# Designing a minibinder for an RrF2 family regulator

The target is an RrF2 family transcriptional regulator from Raoultibacter.

Target sequence: MRIKATIDYAIRAVLYLAVKGEQCSSREISEAMHIPRDLLVQIAIRLRQASILAAQSGKYGGYSLMKKPADITLYDVVSAMEDEPALPGQDSFCEVTDKGAAELVVGTYQMLQTGLEKSLASTTIEQIAEKKAIPQPEFATA

Starting binder: DDILESLSEYIKYLNFEFAVSENLLNFAAALAKGDEEAGKKALESLQKMLDEQKDPEQKKYVKRYIKLAKKLAKEAKKLKKH

Computed backbone of the complex, before any changes:
Amino acid sequence: MRIKATIDYAIRAVLYLAVKGEQCSSREISEAMHIPRDLLVQIAIRLRQASILAAQSGKYGGYSLMKKPADITLYDVVSAMEDEPALPGQDSFCEVTDKGAAELVVGTYQMLQTGLEKSLASTTIEQIAEKKAIPQPEFATA
Amino acid sequence: DDILESLSEYIKYLNFEFAVSENLLNFAAALAKGDEEAGKKALESLQKMLDEQKDPEQKKYVKRYIKLAKKLAKEAKKLKKH
């Protein structure tokens, strides 16, 4: 699968908080969304740093969203977990040294990368949580 | 459970777009290297994805990528002219 497990788990955690609409413990999120608890803690650190969720410490602590689900895009979640969302096959471009040939490959990659970013940015946590019709991702625009 | 099902459906379509995009990029790289065999494989993969697709909207998206591959082949020919 092209989507890393930690990104999948991050989206699950944000989705659960969106549906609950309240603060939830790490145990509750882990059990409900089938996320290994140690990974959830690490994921939450990244989501906090990105201002997607807030953490409350203590015995009755937990996580809550800092933004409305309609204002959280999949691009926001993916960017919190990775510095740059990247298309597959990026390594194959390192072998092209001819200037004209490199421009052809780089141009194609940039078009598809922009399409990926646009698709992720146009899909909100609210849309997924409410099972609304979600436009199919389309990286190549005609 | 309903949430996980909704996410799984979106991930399925996203992974499909990754696969089609990877084939197009492989084709572009093959054109740039003059690697005819790699170019053939990439086009065959795109055609296979088109043939396996039952959803008319998904077929339309794969056809767009095949059209882009043909456009890239034309651009590659122009680059050979200096």

All structures here are predicted, and each verdict on binding is computed from the modelled interface rather than measured.

## The target's tail and central contacts

What do D2S and R64N do to the starting binder? Predicted binding is weaker. In the binder's first helix, Ser2 hydrogen-bonds to target Lys131, where Asp2 packed. In its third, the shorter, neutral Asn64 gives up the salt bridge from Arg64 to target Glu138, a plausible cost. The starting binder remains the working design.

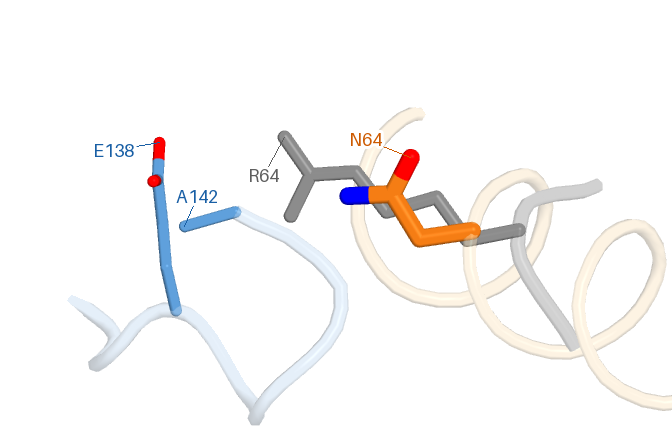
R64N near target Glu138 and Ala142, with the old side chain gray, the new one orange and target residues blue. Here and below, any dashes link polar atoms that lie close in one sampled model; a bond that most other predictions lack is treated as absent in the text.

How do S21I, L25S and A28V fare in the first helix? The design underperforms badly in silico and is dropped. Ile21 shifts from target Leu112 to Leu87, and Val28 adds target Val105. Small, polar Ser25 hydrogen-bonds to the target's Pro88 backbone but abandons Phe93, Thr108, Tyr109 and Leu112, probably leaving this largely hydrophobic patch uncovered.

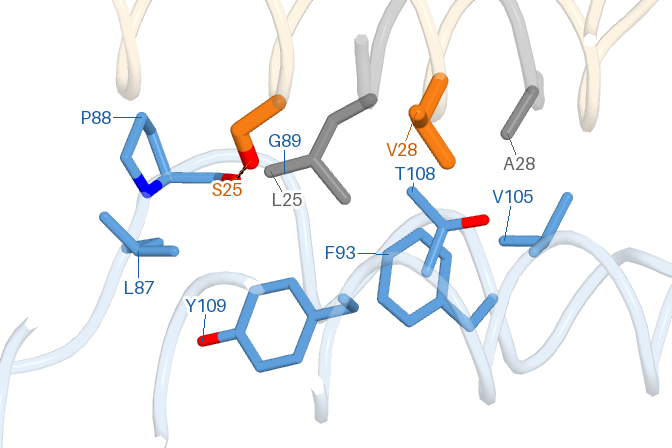
L25S and A28V with target Pro88, Phe93, Val105, Thr108 and Tyr109.

What follows from E17D with L72A? The calculation strongly disfavors the pair, finding no reliable binding arrangement. In the working design, which stays, Glu17 lies along target Pro137 to Phe139 and bonds to the backbone, while third-helix Leu72 rests on target Leu104. Either shorter replacement might fall out of reach.

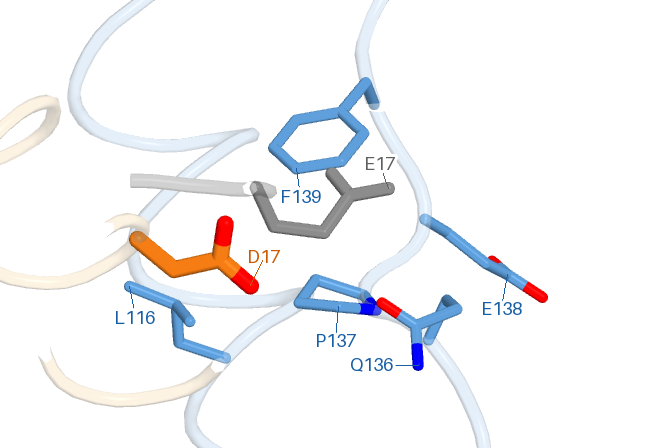
E17D with target Leu116 and Gln136 to Phe139.

And if L72A is paired with E75S? Predicted binding is again far weaker, with no trustworthy placement, so neither is kept. The binder's Glu75 only grazed target Leu104. Losing the bulk of Leu72, common to both designs, is the likelier cause, though L72A is never tested alone.

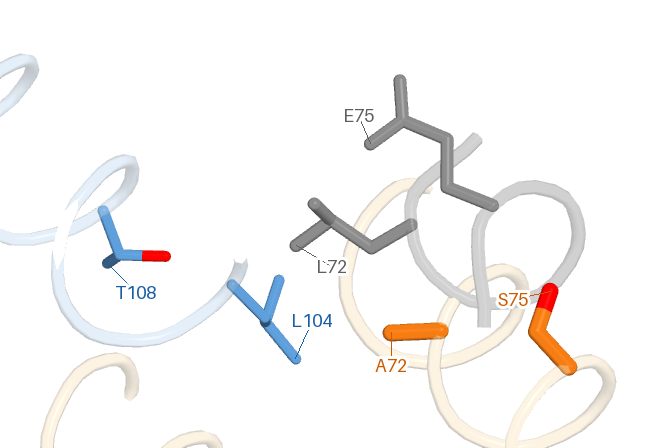
L72A and E75S with target Leu104 and Thr108.

## Around target Val96 and Leu104, and along the first helix

What happens with K33L and A76M? The pair outperforms in silico and becomes the working design. First-helix Leu33 trades a salt bridge to target Glu95 for packing against Glu95 and Val96. Third-helix Met76 covers target Ala101 and Leu104, where alanine hardly reached. Either added nonpolar contact could explain the gain.

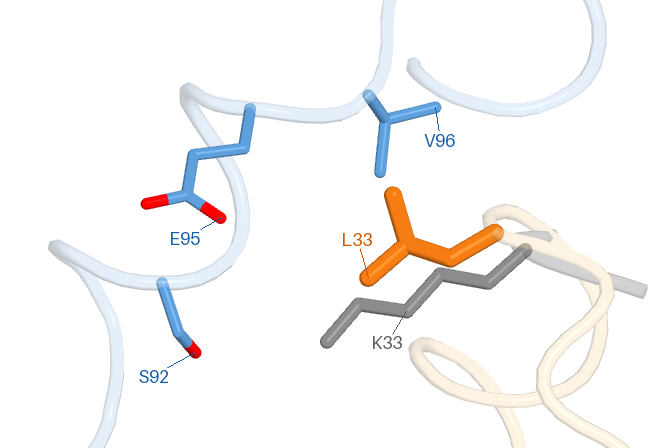
K33L with target Ser92, Glu95 and Val96.

How does the first helix take L7M and L25D? The calculation heavily disfavors them and cannot place the binder with confidence, so both are discarded. Leu7 lay against target Ile11, Leu15 and Ile128, and Leu25 against target Thr108, Tyr109 and Leu112. Methionine stays nonpolar, whereas aspartate would be costly to bury, making L25D the stronger suspect.

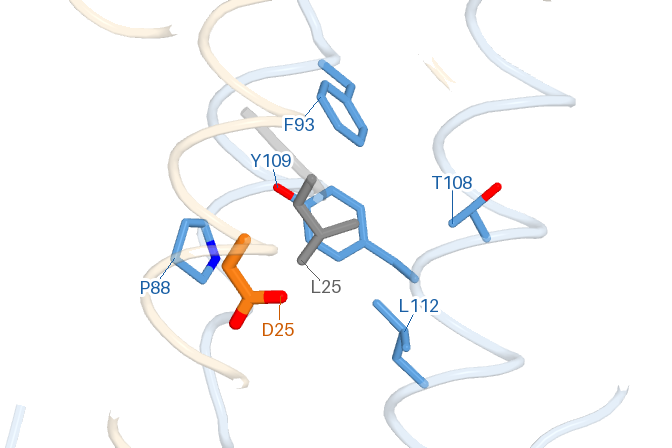
L25D with target Phe93, Thr108, Tyr109 and Leu112.

What comes of L33V and L79M? Predicted binding is weaker, and the working design stands. Shorter Val33 keeps target Val96 but loses Glu95. Third-helix Met79 adds target Leu104 to its Gly100 contact. Elsewhere, binder Tyr65 loses a hydrogen bond to the target's Ala140 backbone, so the cause is hard to assign.

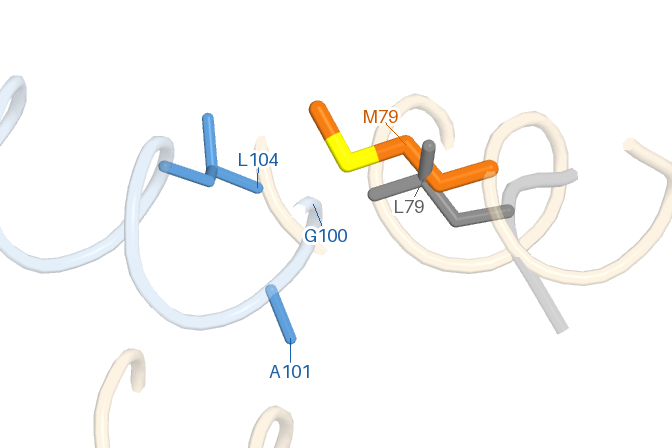
L79M with target Gly100, Ala101 and Leu104.

What about L14I and F18Y, midway along the first helix? The calculation favors them, and both enter the working design. Branched Ile14 keeps target Ile3 and exchanges Pro137 and Phe139 for Leu120. Tyr18 retains target Met1, Leu87 and Leu116, swapping Ile3 and Phe139 for Arg2. Binder Tyr10 also gains a hydrogen bond to the target's Lys132 backbone. The benefit may come from this broader repacking.

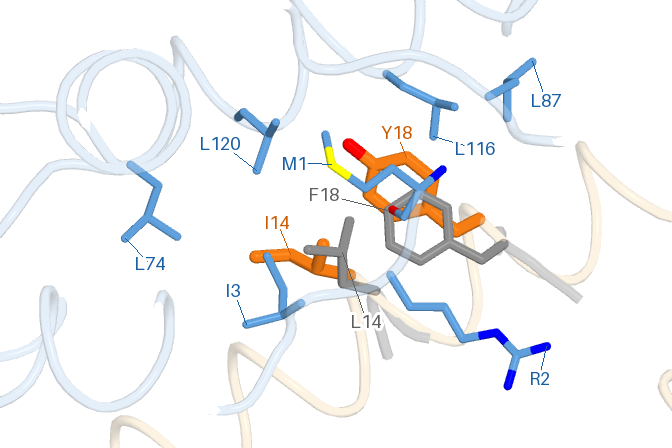
F18Y and L14I with target Met1, Arg2, Ile3, Leu87, Leu116 and Leu120.

## The target's two ends and the interface rim

Where do N15W and R64L lead? Predicted binding is much weaker, and they are set aside. Binder Asn15 hydrogen-bonded to the target's Ile3 backbone; bulky Trp15 bonds to Met1 instead, and neighboring Ile14 loses target Ile3. Leu64 still touches target Phe139, as arginine did. The large ring may disturb the fit at the target's N-terminus.

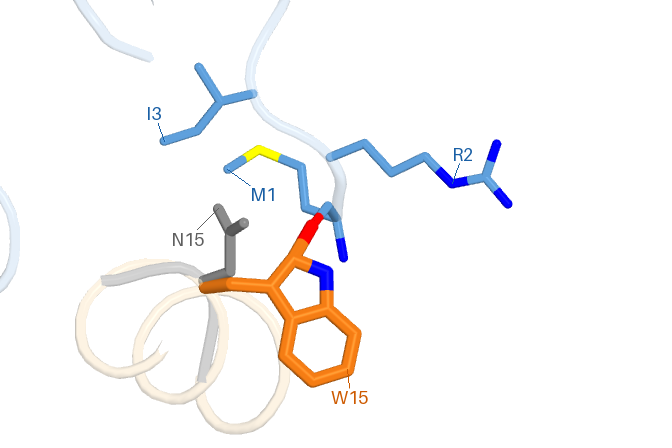
N15W with target Met1, Arg2 and Ile3.

What is the effect of E57D and K60E in the third helix? Predicted binding is essentially unchanged, so the working design stays. Shorter Asp57 draws back from target Gln136, and Glu60 loses lysine's faint touch on target Phe139. These rim contacts seem to contribute little.

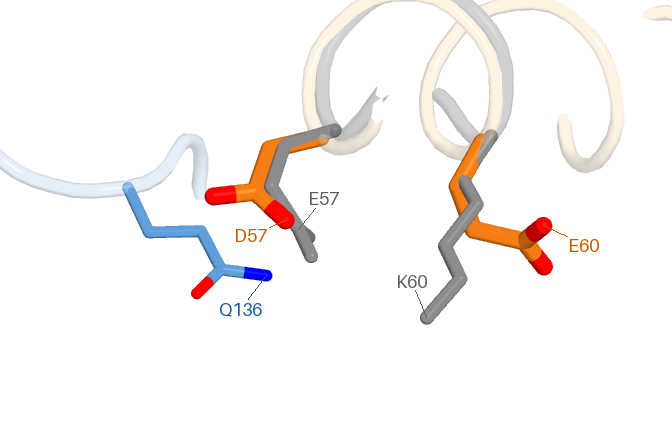
E57D and K60E with target Gln136.

How do L24V and L33I compare? They perform about equally in silico and are not adopted. Binder Val24 still meets target Leu112, and Ile33 keeps target Val96 while losing Glu95. Preserving the nonpolar contacts appears sufficient here.

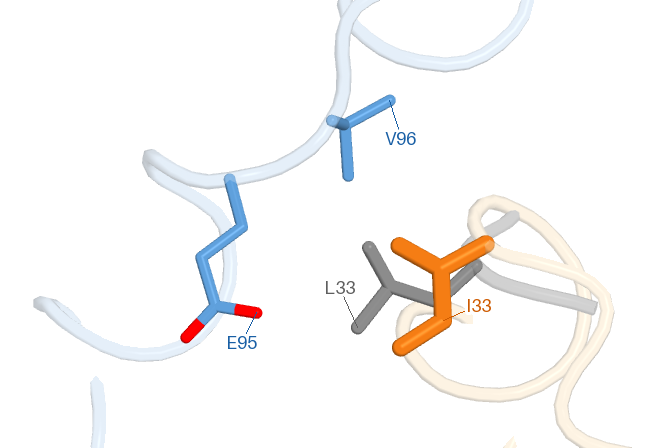
L33I with target Glu95 and Val96.

What do I3P, S6I and E17Q bring to the first helix? The design underperforms in silico and is left behind. Pro3 keeps target Leu15 but exchanges Val19 and Ala129 for Lys131. Ile6 packs on target Ile128 but lacks the hydroxyl that could bond to its backbone. Gln17 preserves glutamate's hydrogen bond to target Ser119. Binder Asp2 also loses its salt bridge to target Lys131, suggesting that the helix's start is less well anchored.

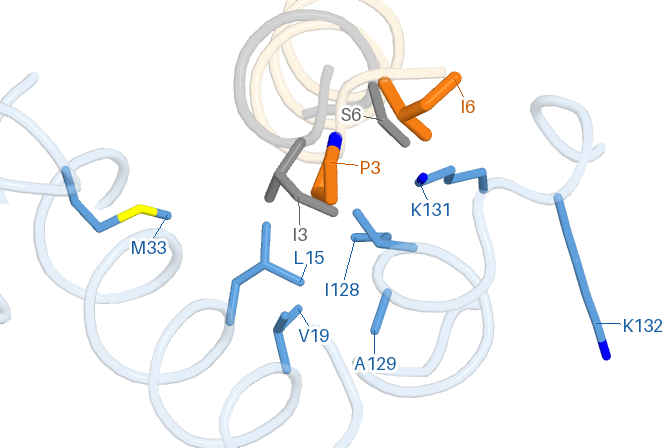
I3P and S6I with target Leu15, Val19, Ile128, Ala129 and Lys131.

What results from E22R and E57L? The calculation shows no real preference, and the working design holds. Reversing the charge at binder position 22 replaces a salt bridge to target Arg2 with a hydrogen bond to the Pro88 backbone, perhaps an even trade. Leu57 packs on target Gln136 as glutamate did.

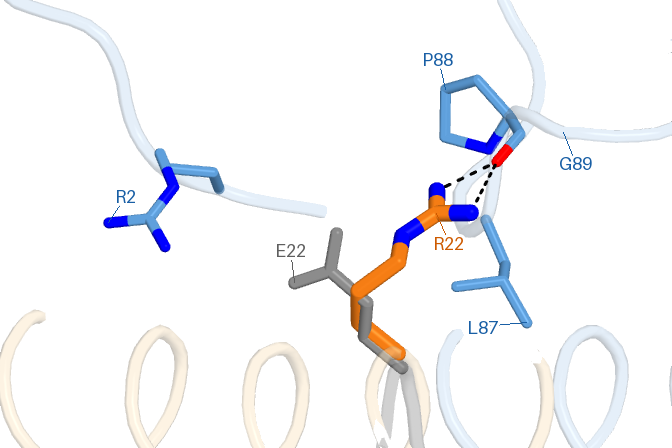
E22R with target Arg2 and Pro88.

How does the interface respond to L7R, Y10F and Y61M? Predicted binding stays about level, and none is carried forward. Binder Arg7 leaves target Ile11 and Ile128 and forms a salt bridge with Asp8, though near the like-charged Arg12. Phe10 keeps most of tyrosine's packing without its hydrogen bonds, and Met61 lets go of target Pro137 and Phe139. Gains and losses may cancel.

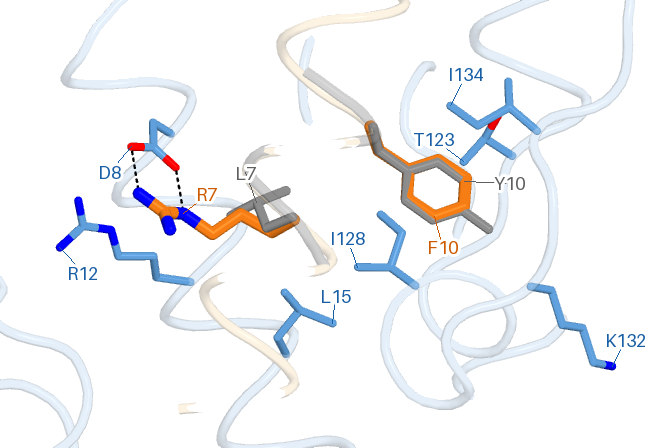
Y10F and L7R with target Asp8, Arg12, Leu15, Thr123, Ile128 and Ile134.

## From target Ser92 to Pro137

What do K12R, A29L and K71E change? Predicted binding is stronger, and this becomes the working design. Binder positions 12 and 71 make no lasting target contact before or after. In the first helix, the larger Leu29 packs on target Ser92, where alanine met Phe93. Binder Ser6 and Asn15 gain packing on target Lys131 and Ile3, respectively. These small shifts do not clearly explain the improvement.

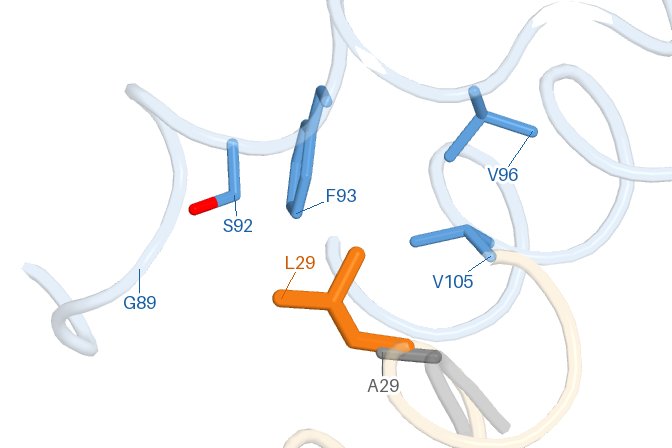
A29L with target Ser92, Phe93 and Val96.

How do E9K, A28R and L72Y turn out? The calculation disfavors them by a wide margin, and they are not retained. Binder position 9 only brushes target Ile134 either way. Arg28 hydrogen-bonds to target Thr108, which alanine scarcely touched, and Tyr72 stays on target Leu104, but binder Glu75 loses that contact. The larger side chains may fit this helix face poorly.

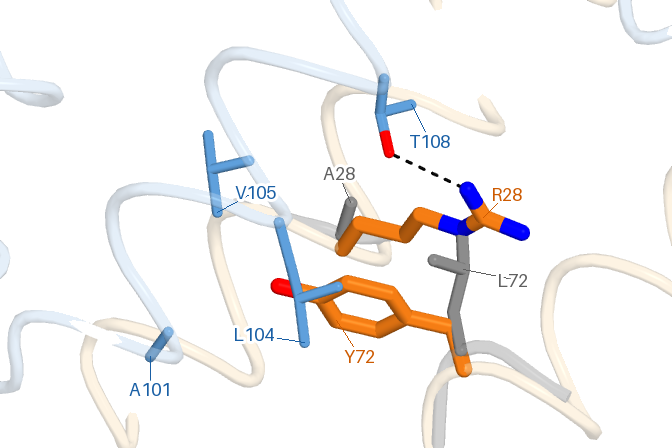
A28R and L72Y with target Leu104, Val105 and Thr108.

What happens with Y13L and L33N? The pair underperforms in silico, leaving the working design in place. First-helix Leu13 keeps the aromatic ring's partners, target Ile134 and Pro137. Polar Asn33 hardly reaches target Glu95 and Val96, where leucine packed, which is a plausible source of the loss.

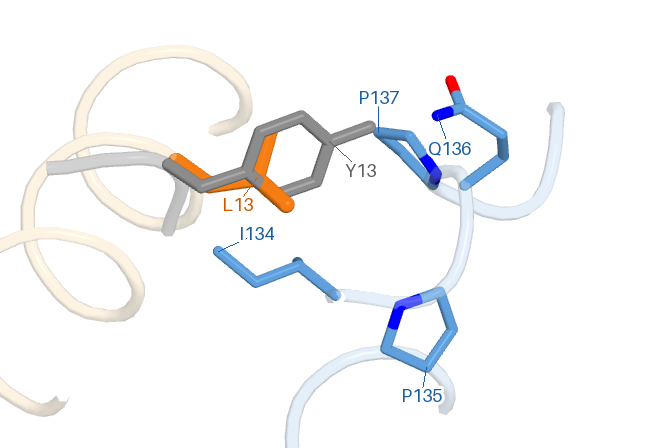
Y13L with target Ile134 and Pro137.

## What the predictions favor

The best design carries K12R, L14I, F18Y, A29L, K33L, K71E and A76M. Its modelled interface is confident, and its predicted binding is far stronger than the starting binder's.

Final binder: DDILESLSEYIRYINFEYAVSENLLNFALALALGDEEAGKKALESLQKMLDEQKDPEQKKYVKRYIKLAKELAKEMKKLKKH

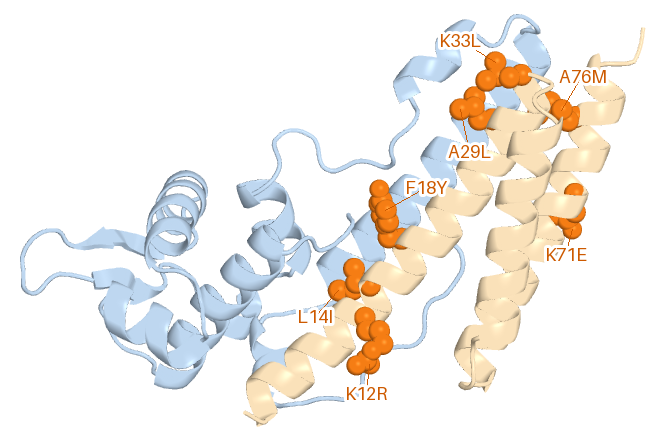
The final complex, with the target pale blue, the binder pale orange and side chains that differ from the start as orange spheres.

Since mutations always come in groups, preferences at single positions are inferences. The predictions favor a largely nonpolar face along the binder's first helix: Ile3 against target Leu15 and Val19, Ile14 against target Ile3 and Leu120, an aromatic at 10 against target Ile128 and Ile134, and Tyr18 against target Met1 and Leu87. Further along, they favor Leu25 on target Phe93 and Tyr109, and leucine or isoleucine at 33 on target Val96. From the third helix, Leu72 and Met76 cover target Leu104.

Polar binder residues appear useful where they have a partner: Asp2 with target Lys131, Ser6 with the target's Ile128 backbone, Asn15 with its Ile3 backbone, and Glu17 with its Ser119. Binder positions 22, 57 and 60 seem tolerant of change.

The calculations argue against designs with serine or aspartate at binder position 25, alanine or tyrosine at 72, valine or arginine at 28, tryptophan at 15, proline at 3 or asparagine at 33, and against those that replace Arg64 with asparagine or leucine.